Mutating a minibinder against a Sordariomycetes ketohexokinase

The target was ketohexokinase from Sordariomycetes.

Target sequence: MLRGIGSPQDADTMKHLILVGACYLDTILNVPRYPEEDAKLRATGVKVRRGGNCPNSLEVLQQLLGEREHLRLYLVSCLPDRASPAAERVLASFGADSKVDFRHCIYRQGHAEAASSYIIRSHRSGSRTIVNYNDLPEMTATEFARIVASFGPDGDTWWHFEVRSTDT

Starting binder sequence: MIEVYASKNFVSVKVGPDSSDIFKKLIEKYEKKSEELGLDDSLQAFINFIVDFAKENDIEIYEDDD

Folding the sequences together gives this model.
């Protein structure tokens, strides 16, 4: 029988916010103008950043919310091989002191690349041309079921799934 | 209680502590149906199933107009 002074039953319930979606590594090349097919240009700048709607949301949430004793943040994503530089870069992008829990990410052995975007930004036109690459096997419902089973009856779970656009 | 919020790019499923078993059984129902009918075992297909199941069985659904 719990008896908390100034601590109602809801205050003791662990809350889990689980964001399920893809992590991207974006390589952005700045060019003076968009190259013609077969052309050769020199980029004036390059930037690599970690993207994806769910990881971006988690990065902002962990900064805004800070550490809370009764709220845990989770990323659930398919990532390349755990030992790959790409997986390390994704995880490191949240910071060394991140409170985001990554224990339920799935690491695809034999895959070296994260979901990736290669972006050409043209100064002359302001255009952004994007080529995506992702050969990571999608998470299966069976794999997701095992993740759900790891959350017992002892708290609220709020699942936020990024869904694929219907644009093929 | 289980609450489902559906929008163009996201689906949110809020599962209260009293509904953990129901959510797990819903996943098991999808897995069984997927094996029996040879359906796509992707997470996306399961998410679509959750939304449809919630509509058919009076589970609360909130749709985003945006």
């Amino acid at each position: 029988m719990l008896r908390g002074i100034g601590s109602p039953q809801d205050a003791d319930t662990m809350k889990h916010l689980i964001l399920v979606g893809a992590c991207y590594l974006d390589t952005i090349l700045n060019v003076p103008r968009y190259p013609e097919e077969d052309a050769k240009l020199r980029a004036t700048g390059v930037k690599v950043r970690r993207g994806g709607n769910c990881p971006n949301s988690l990065e902002v949430l962990q900064q805004l919310l800070g550490e809370r004793e009764h709220l845990r943040l989770y990323l659930v994503s398919c990532l390349p091989d755990r030992a790959s530089p790409a997986a390390e870069r994704v995880l490191a992008s949240f910071g060394a002191d991140s409170k985001v829990d990554f224990r339920h990410c799935i690491y695809r052995q034999g895959h070296a690349e994260a979901a990736s975007s290669y972006i050409i930004r043209s100064h002359r036109s302001g255009s952004r041309t994007i080529v995506n690459y992702n050969d990571l096997p999608e998470m299966t419902a069976t794999e997701f079921a095992r993740i759900v089973a790891s959350f017992g009856p002892d708290g609220d779970t709020w699942w936020h799934f990024e869904v694929r656009s219907t644009d093929t | 209680m289980i609450e489902v919020y559906a929008s163009k790019n996201f689906v949110s499923v809020k599962v209260g502590p009293d509904s953990s078993d129901i959510f797990k059984k819903l996943i098991e129902k999808y897995e069984k149906k997927s094996e029996e009918l040879g359906l796509d075992d992707s997470l996306q297909a399961f998410i679509n199933f959750i939304v449809d199941f919630a509509k058919e069985n009076d589970i609360e659904i909130y749709e985003d107009d945006d």

All structures and binding effects described here were computed rather than measured, and could be mistaken.

The first candidate, Ser42Tyr, had lower predicted affinity than the starting binder, which remained the parent. Ser42, in a binder loop, had only grazed target residues Glu138 to Ala141. Tyrosine lay against the target's Thr140, Ala141 and Phe144, but the neighboring binder residue Asp41 lost its backbone hydrogen bond to Ala141. The ring may have made room for itself by displacing the loop.

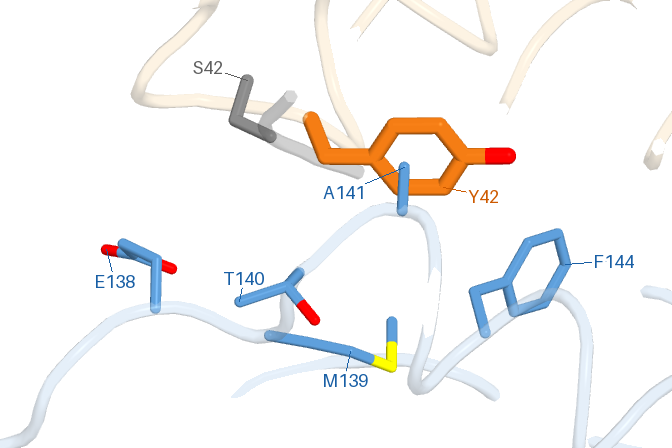
Ser42Tyr near target Thr140, Ala141 and Phe144, with the old side chain gray, the new one orange and target residues blue. In every panel, a dashed line is a polar contact in that particular model; a bond that most other predictions lack is treated as absent in the text.

Pro17Asn + Ile27Ala + Ser42Val was predicted to be neutral and was not kept. In the binder, loop residue Asn17 gained a backbone hydrogen bond to target Asp156, Ala27 in the first helix no longer reached target Phe144, and Val42 rested on target Thr140 and Ala141. Backbone hydrogen bonds from binder residues 41 and 43 disappeared, so gains and losses may have cancelled.

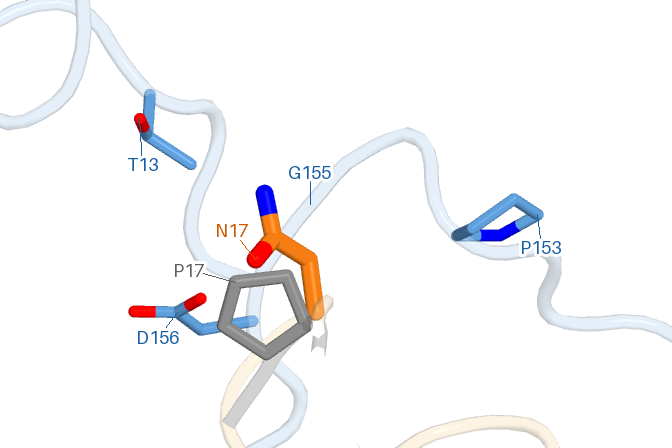
Pro17Asn beside target Pro153, Gly155 and Asp156.

With Phe10His + Leu43Tyr, computed binding went down sharply. Phe10, on the binder's second strand, had covered target Asn53, His160 and Glu162, whereas histidine touched only His160. Leu43, in the second helix, had nestled among target Met139, Phe144 and Phe161 and formed a backbone hydrogen bond with Met139. Tyrosine kept Phe161 but left the other two, hydrogen bonding to the target backbone at Val20 and Glu162. These polar contacts apparently could not replace the lost packing.

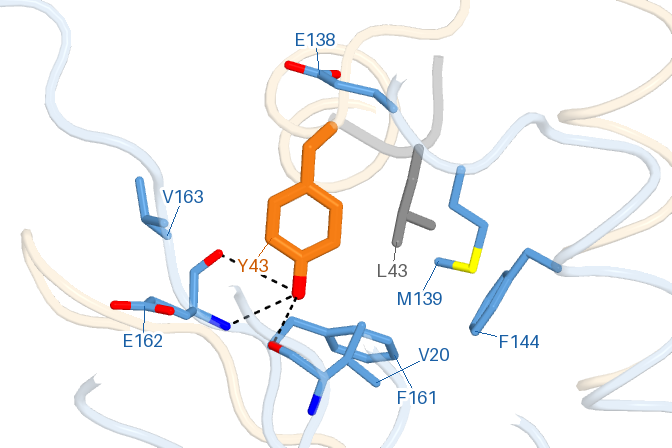
Leu43Tyr among target Val20, Met139, Phe144, Phe161 and Glu162.

Gln44Leu left predicted affinity about the same, and the parent was retained. In the binder's second helix, glutamine had touched target Val163 and Arg164 and hydrogen bonded to the Arg164 backbone. Leucine kept only the Val163 contact. The hydrogen bond therefore seemed dispensable, or was offset by a more hydrophobic contact with the valine.

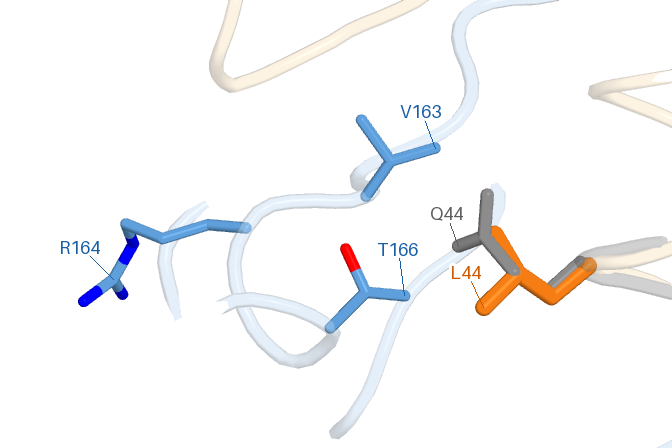
Gln44Leu next to target Val163 and Arg164.

Ser20Gln + Asp41Asn was expected to enhance affinity and became the parent. Ser20, in the binder's first helix, had rested against target Pro153, and the longer glutamine reached a hydrogen bond with target Thr157. Asn41 shed a negative charge while preserving the backbone hydrogen bond to target Ala141 and the hydrogen bond to Thr142. Either the added bond or the lost charge could have helped, since neither mutation was tested alone.

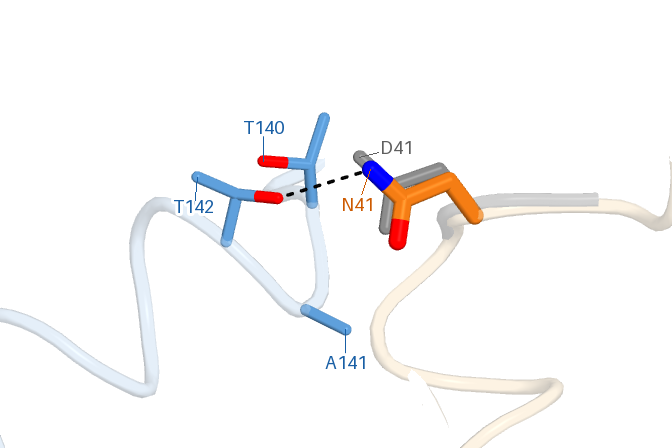
Asp41Asn alongside target Thr140, Ala141 and Thr142.

Val13Leu + Ile27Val + Glu31Arg produced a predicted loss. On the binder strand, Leu13 kept its backbone pairing with target Trp159 and added side-chain contact with it. In the first helix, however, the shorter Val27 lost target Val148, and Arg31 lacked the hydrogen bond that glutamate had made to target Thr142. A looser hold by this helix may have outweighed the extra strand contact.

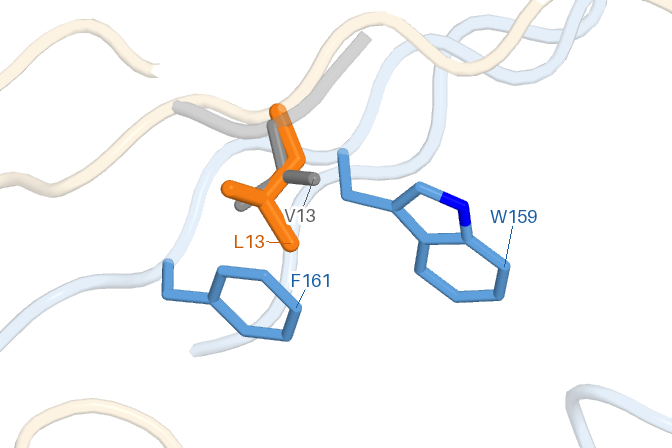
Val13Leu against target Trp159 and Phe161.

Asn41Glu + Leu43His was predicted to be deleterious. Binder Glu41 touched target Thr140 but gave up the hydrogen bonds to Ala141 and Thr142. Binder His43 left the target's Met139, Phe144 and Phe161 for Val20 and a hydrogen bond to the Glu162 backbone. Like tyrosine before it, this polar ring seemed a poor match for the hydrophobic site that leucine had filled.

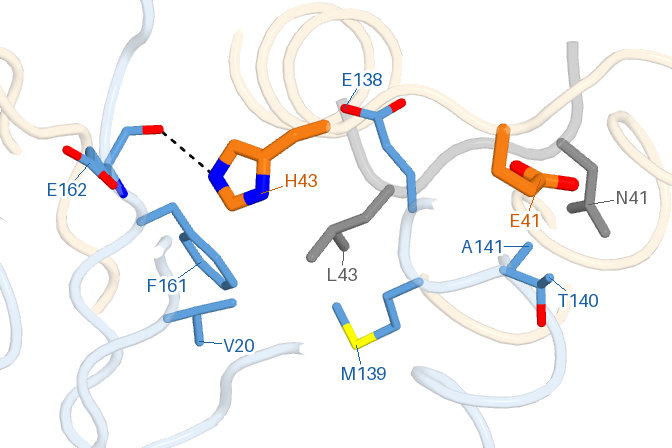
Asn41Glu + Leu43His with target Val20, Met139, Thr140, Ala141, Phe161 and Glu162.

Predicted affinity was much lower for Gly16Val + Asn41Phe. Binder loop position 16 hardly met the target with either residue, although valine could have strained a turn that suited glycine. Phe41 lay across target Met139, Thr140 and Ala141 without either of asparagine's hydrogen bonds, and binder Leu43 lost contact with Met139. Added hydrophobic surface probably made a poor substitute for polar bonds that positioned the loop.

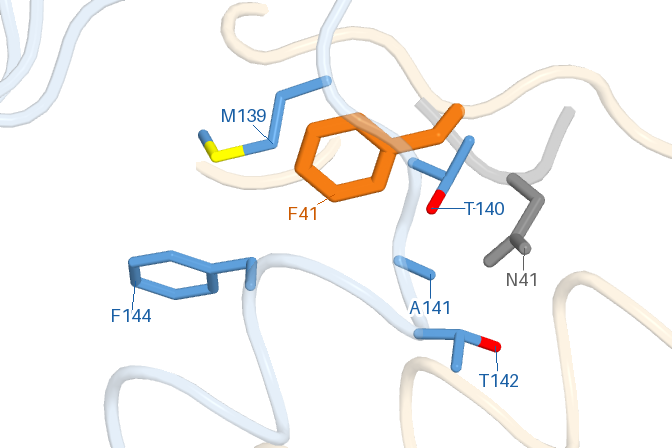
Asn41Phe beside target Met139, Thr140, Ala141 and Thr142.

Phe10Met + Tyr30Phe + Asn41Tyr was expected to reduce affinity greatly. Binder Met10 retained only target His160 from the broad surface that phenylalanine had covered. Phe30, in the first helix, touched target Ala141 just as tyrosine had. Binder Tyr41 kept the backbone bond to Ala141 but lost the bond to target Thr142. The contacts pointed to positions 10 and 41, without distinguishing their contributions.

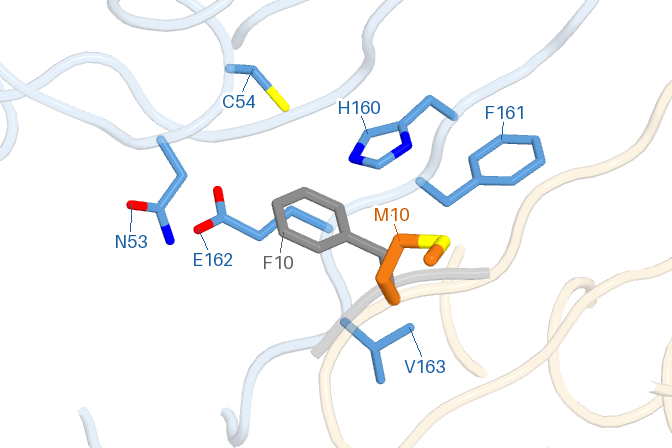
Phe10Met near target Asn53, His160, Phe161 and Glu162.

Val15Lys caused a large predicted loss. This residue, at the end of the binder's second strand, kept its backbone hydrogen bond to target Thr157, but its neighbors suffered. Binder Val13 lost target Phe161, Pro17 lost target Gly155, and Gln20 lost its hydrogen bond to Thr157. Valine is compact and favors strands, so a long, charged replacement may have unsettled this whole end of the interface.

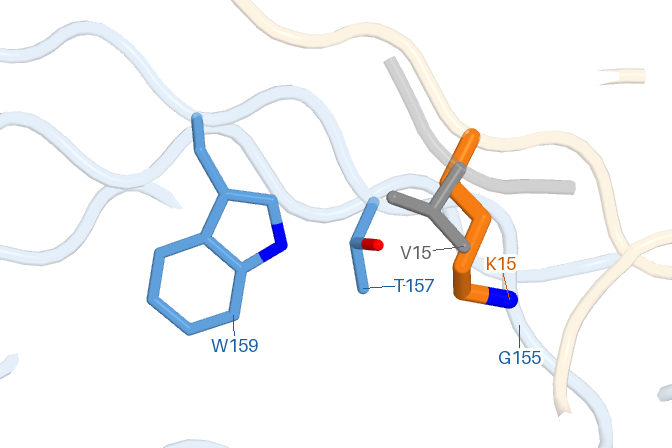
Val15Lys with target Gly155, Thr157 and Trp159.

Phe46Leu raised computed binding and was carried forward into the parent. In the binder's second helix, phenylalanine had contacted target Phe144. Leucine reached both Phe144 and Ala141, while binder Val11 gained contact with target Phe161. The smaller side chain remained hydrophobic and perhaps let the helix and strand settle more snugly against the target.

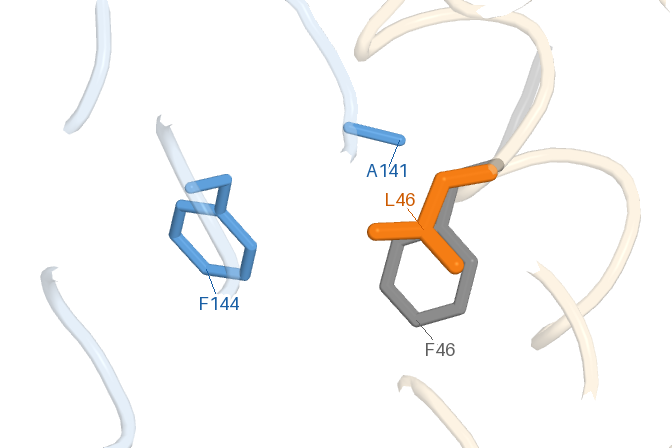
Phe46Leu against target Ala141 and Phe144.

Phe10Ile + Val11Leu + Asn41Tyr was predicted to be strongly deleterious. Binder Ile10 touched target His160, as phenylalanine did in this parent. Binder Leu11 kept its backbone pairing with target Phe161 but lost Val163. Tyr41 lay on target Met139, Thr140 and Ala141 without asparagine's hydrogen bonds, and binder Leu43 came away from Met139 and Phe144. An aromatic residue at 41 again accompanied a large loss, though never as the sole mutation.

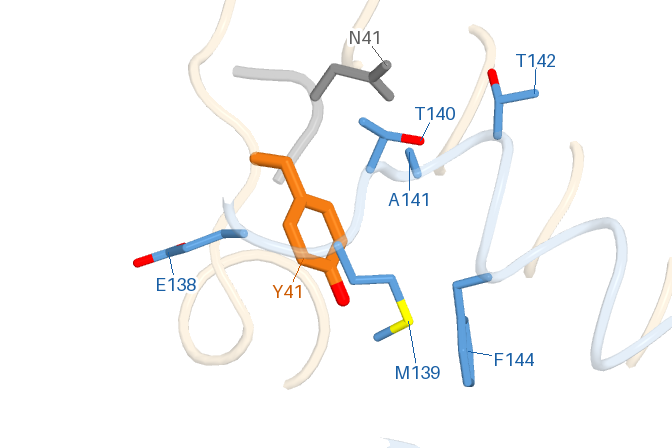
Asn41Tyr near target Met139, Thr140, Ala141, Thr142 and Phe144.

Computed binding fell with Phe23Ile + Ser42Glu. Phe23, in the binder's first helix, had bridged target Val148 and Trp159, whereas isoleucine made no lasting target contact. Binder Glu42 formed a salt bridge with target Arg164 but also approached the negatively charged Glu138. Repulsion and lost hydrophobic packing may together have outweighed the salt bridge.

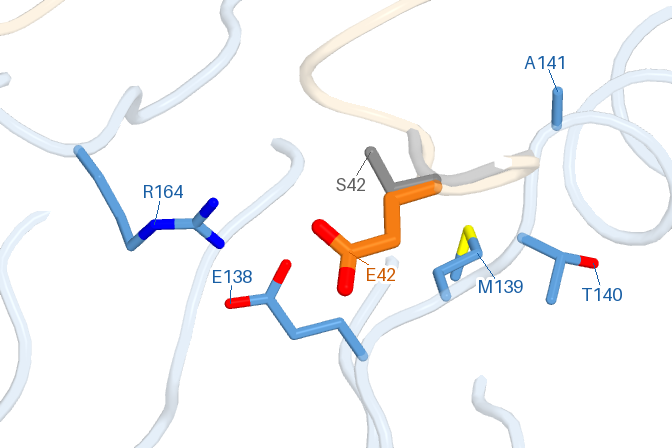
Ser42Glu with target Glu138 and Arg164.

Asn41Asp + Ile47Asp gave lower predicted affinity. Ile47, in the binder's second helix, had lain against target Phe161 and Val163. Aspartate traded these for a hydrogen bond to target Ser165, and binder Val11 and Val13 also lost packing on Phe161. Binder Asp41 lost its hydrogen bonds and sat near the like charge of target Glu138. Because Asp41 had made those bonds in the starting binder, the new charge at 47 was the likelier cause of the rearrangement.

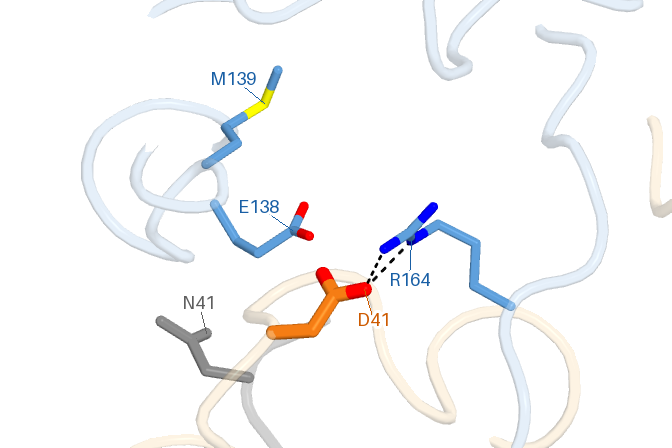
Asn41Asp near target Glu138, Met139 and Arg164, with the old binder superimposed on the new pose.

For Val11Ala + Gln20Ser + Phe23Leu, predicted affinity dropped steeply. Binder Ala11 preserved the strand's backbone bond but was too short to pack against target Phe161 and Val163. Binder Ser20 lost the hydrogen bond to target Thr157. Leu23 still reached target Val148 and Trp159, but its binder neighbor Lys24 lost both Val148 and a hydrogen bond to the target's Phe151 backbone. Shrinking these side chains together probably loosened both strand and helix.

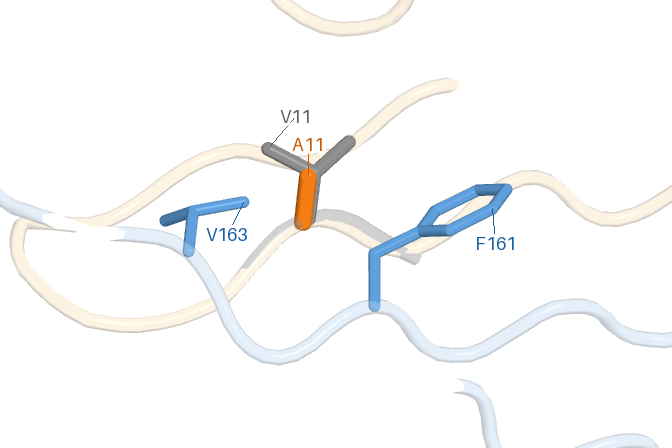
Val11Ala opposite target Phe161 and Val163.

Ser12Asp + Lys33Leu + Phe53Tyr was predicted to be beneficial and became the parent. On the binder strand, Ser12 had hydrogen bonded to target His160. Aspartate bonded to and lay against both His160 and Trp158, whose ring NH groups can donate hydrogen bonds to a carboxylate. Binder positions 33 and 53, in the first and second helices, had no persistent target contact before or after. Asp12 was thus the most plausible source of the gain, although the helix mutations could have acted through the binder's fold.

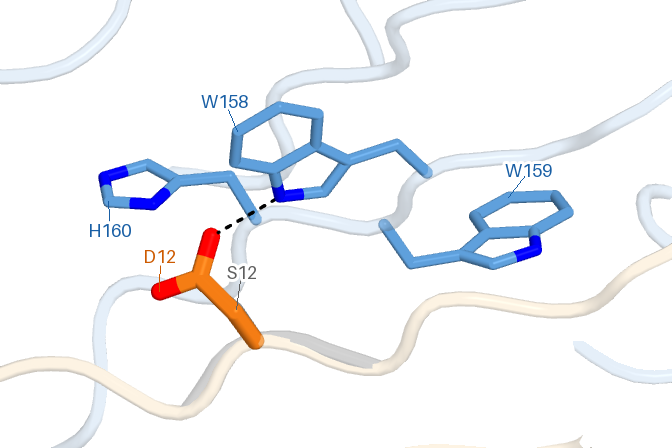
Ser12Asp beside target Trp158, Trp159 and His160.

Val13Tyr + Phe23Val was expected to reduce affinity substantially. Binder Tyr13 kept its backbone pairing and touched target Trp159 as well as Phe161. Binder Val23, like isoleucine earlier, lost hold of target Val148 and Trp159. These beta-branched residues apparently lacked the necessary reach, and the bulky tyrosine may also have crowded the site.

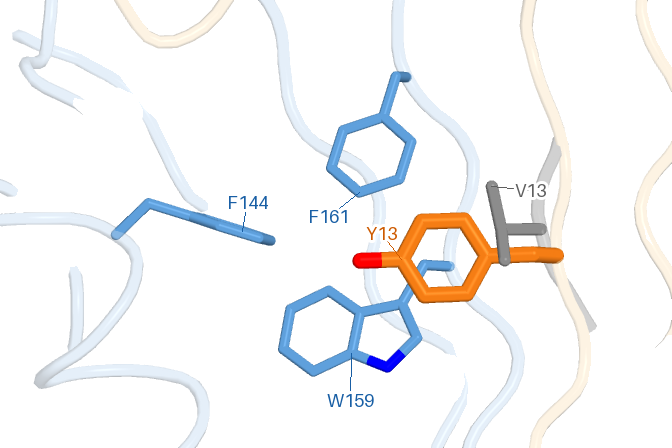
Val13Tyr among target Phe144, Trp159 and Phe161.

Glu31Leu was predicted to be neutral and was not adopted. In the binder's first helix, it exchanged a hydrogen bond to target Thr142 for nonpolar contact with Ala141. The two interactions seemed to be of similar value, which suggested that glutamate was not essential here.

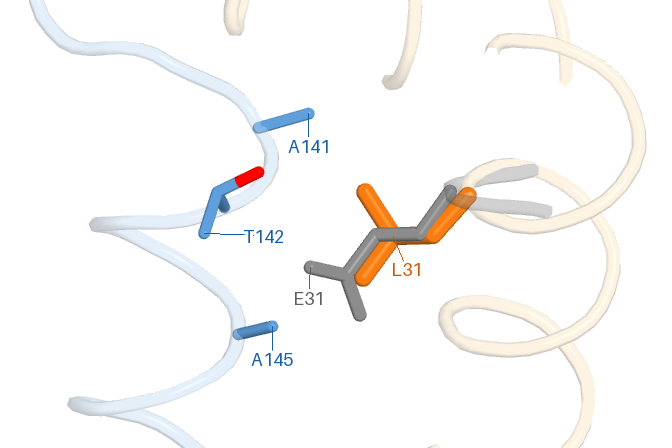
Glu31Leu near target Ala141, Thr142 and Ala145.

The best design overall carried Ser12Asp + Ser20Gln + Lys33Leu + Asp41Asn + Phe46Leu + Phe53Tyr. Its predicted affinity was much higher than that of the starting binder, and its interface was modelled with confidence.

Final binder sequence: MIEVYASKNFVDVKVGPDSQDIFKKLIEKYEKLSEELGLDNSLQALINFIVDYAKENDIEIYEDDD

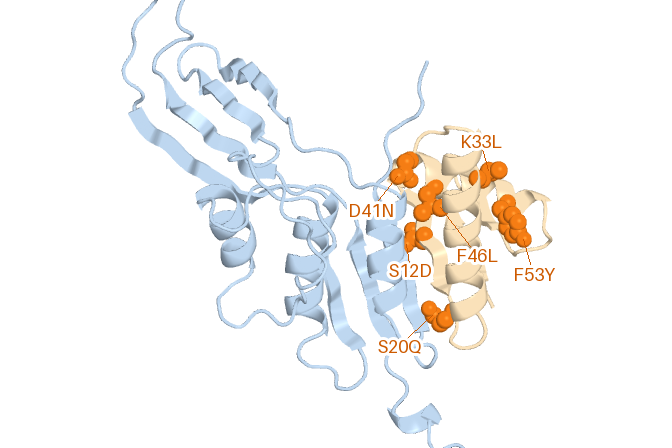
The final complex, with the target pale blue, the binder pale orange and the side chains that differ from the start as orange spheres.

The predictions favored a binder strand whose residues 9, 11, 13 and 15 paired through the backbone with target Val163, Phe161, Trp159 and Thr157. Compact valines suited positions 11, 13 and 15, with Phe10 over target His160 and Asp12 bonding to Trp158 and His160. The target's hydrophobic surface, including Phe144, Val148, Trp159, Phe161 and Val163, was best matched by binder Phe23, Ile27, Leu43, Leu46 and Ile47. At the margins, the favored arrangement had binder Gln20 bonding to target Thr157 and a small polar residue, Asn41, holding target Ala141 and Thr142. Binder positions 31 and 44 tolerated leucine.

The predictions disfavored lysine at binder position 15 and tyrosine at 42, each tested alone. Combined mutations argued less directly against aromatic residues at 41, polar rings at 43, aspartate at 47, beta-branched residues at 23 and negative charge close to target Glu138. New contacts generally brought no predicted gain when they came at the expense of existing hydrophobic packing or backbone hydrogen bonds.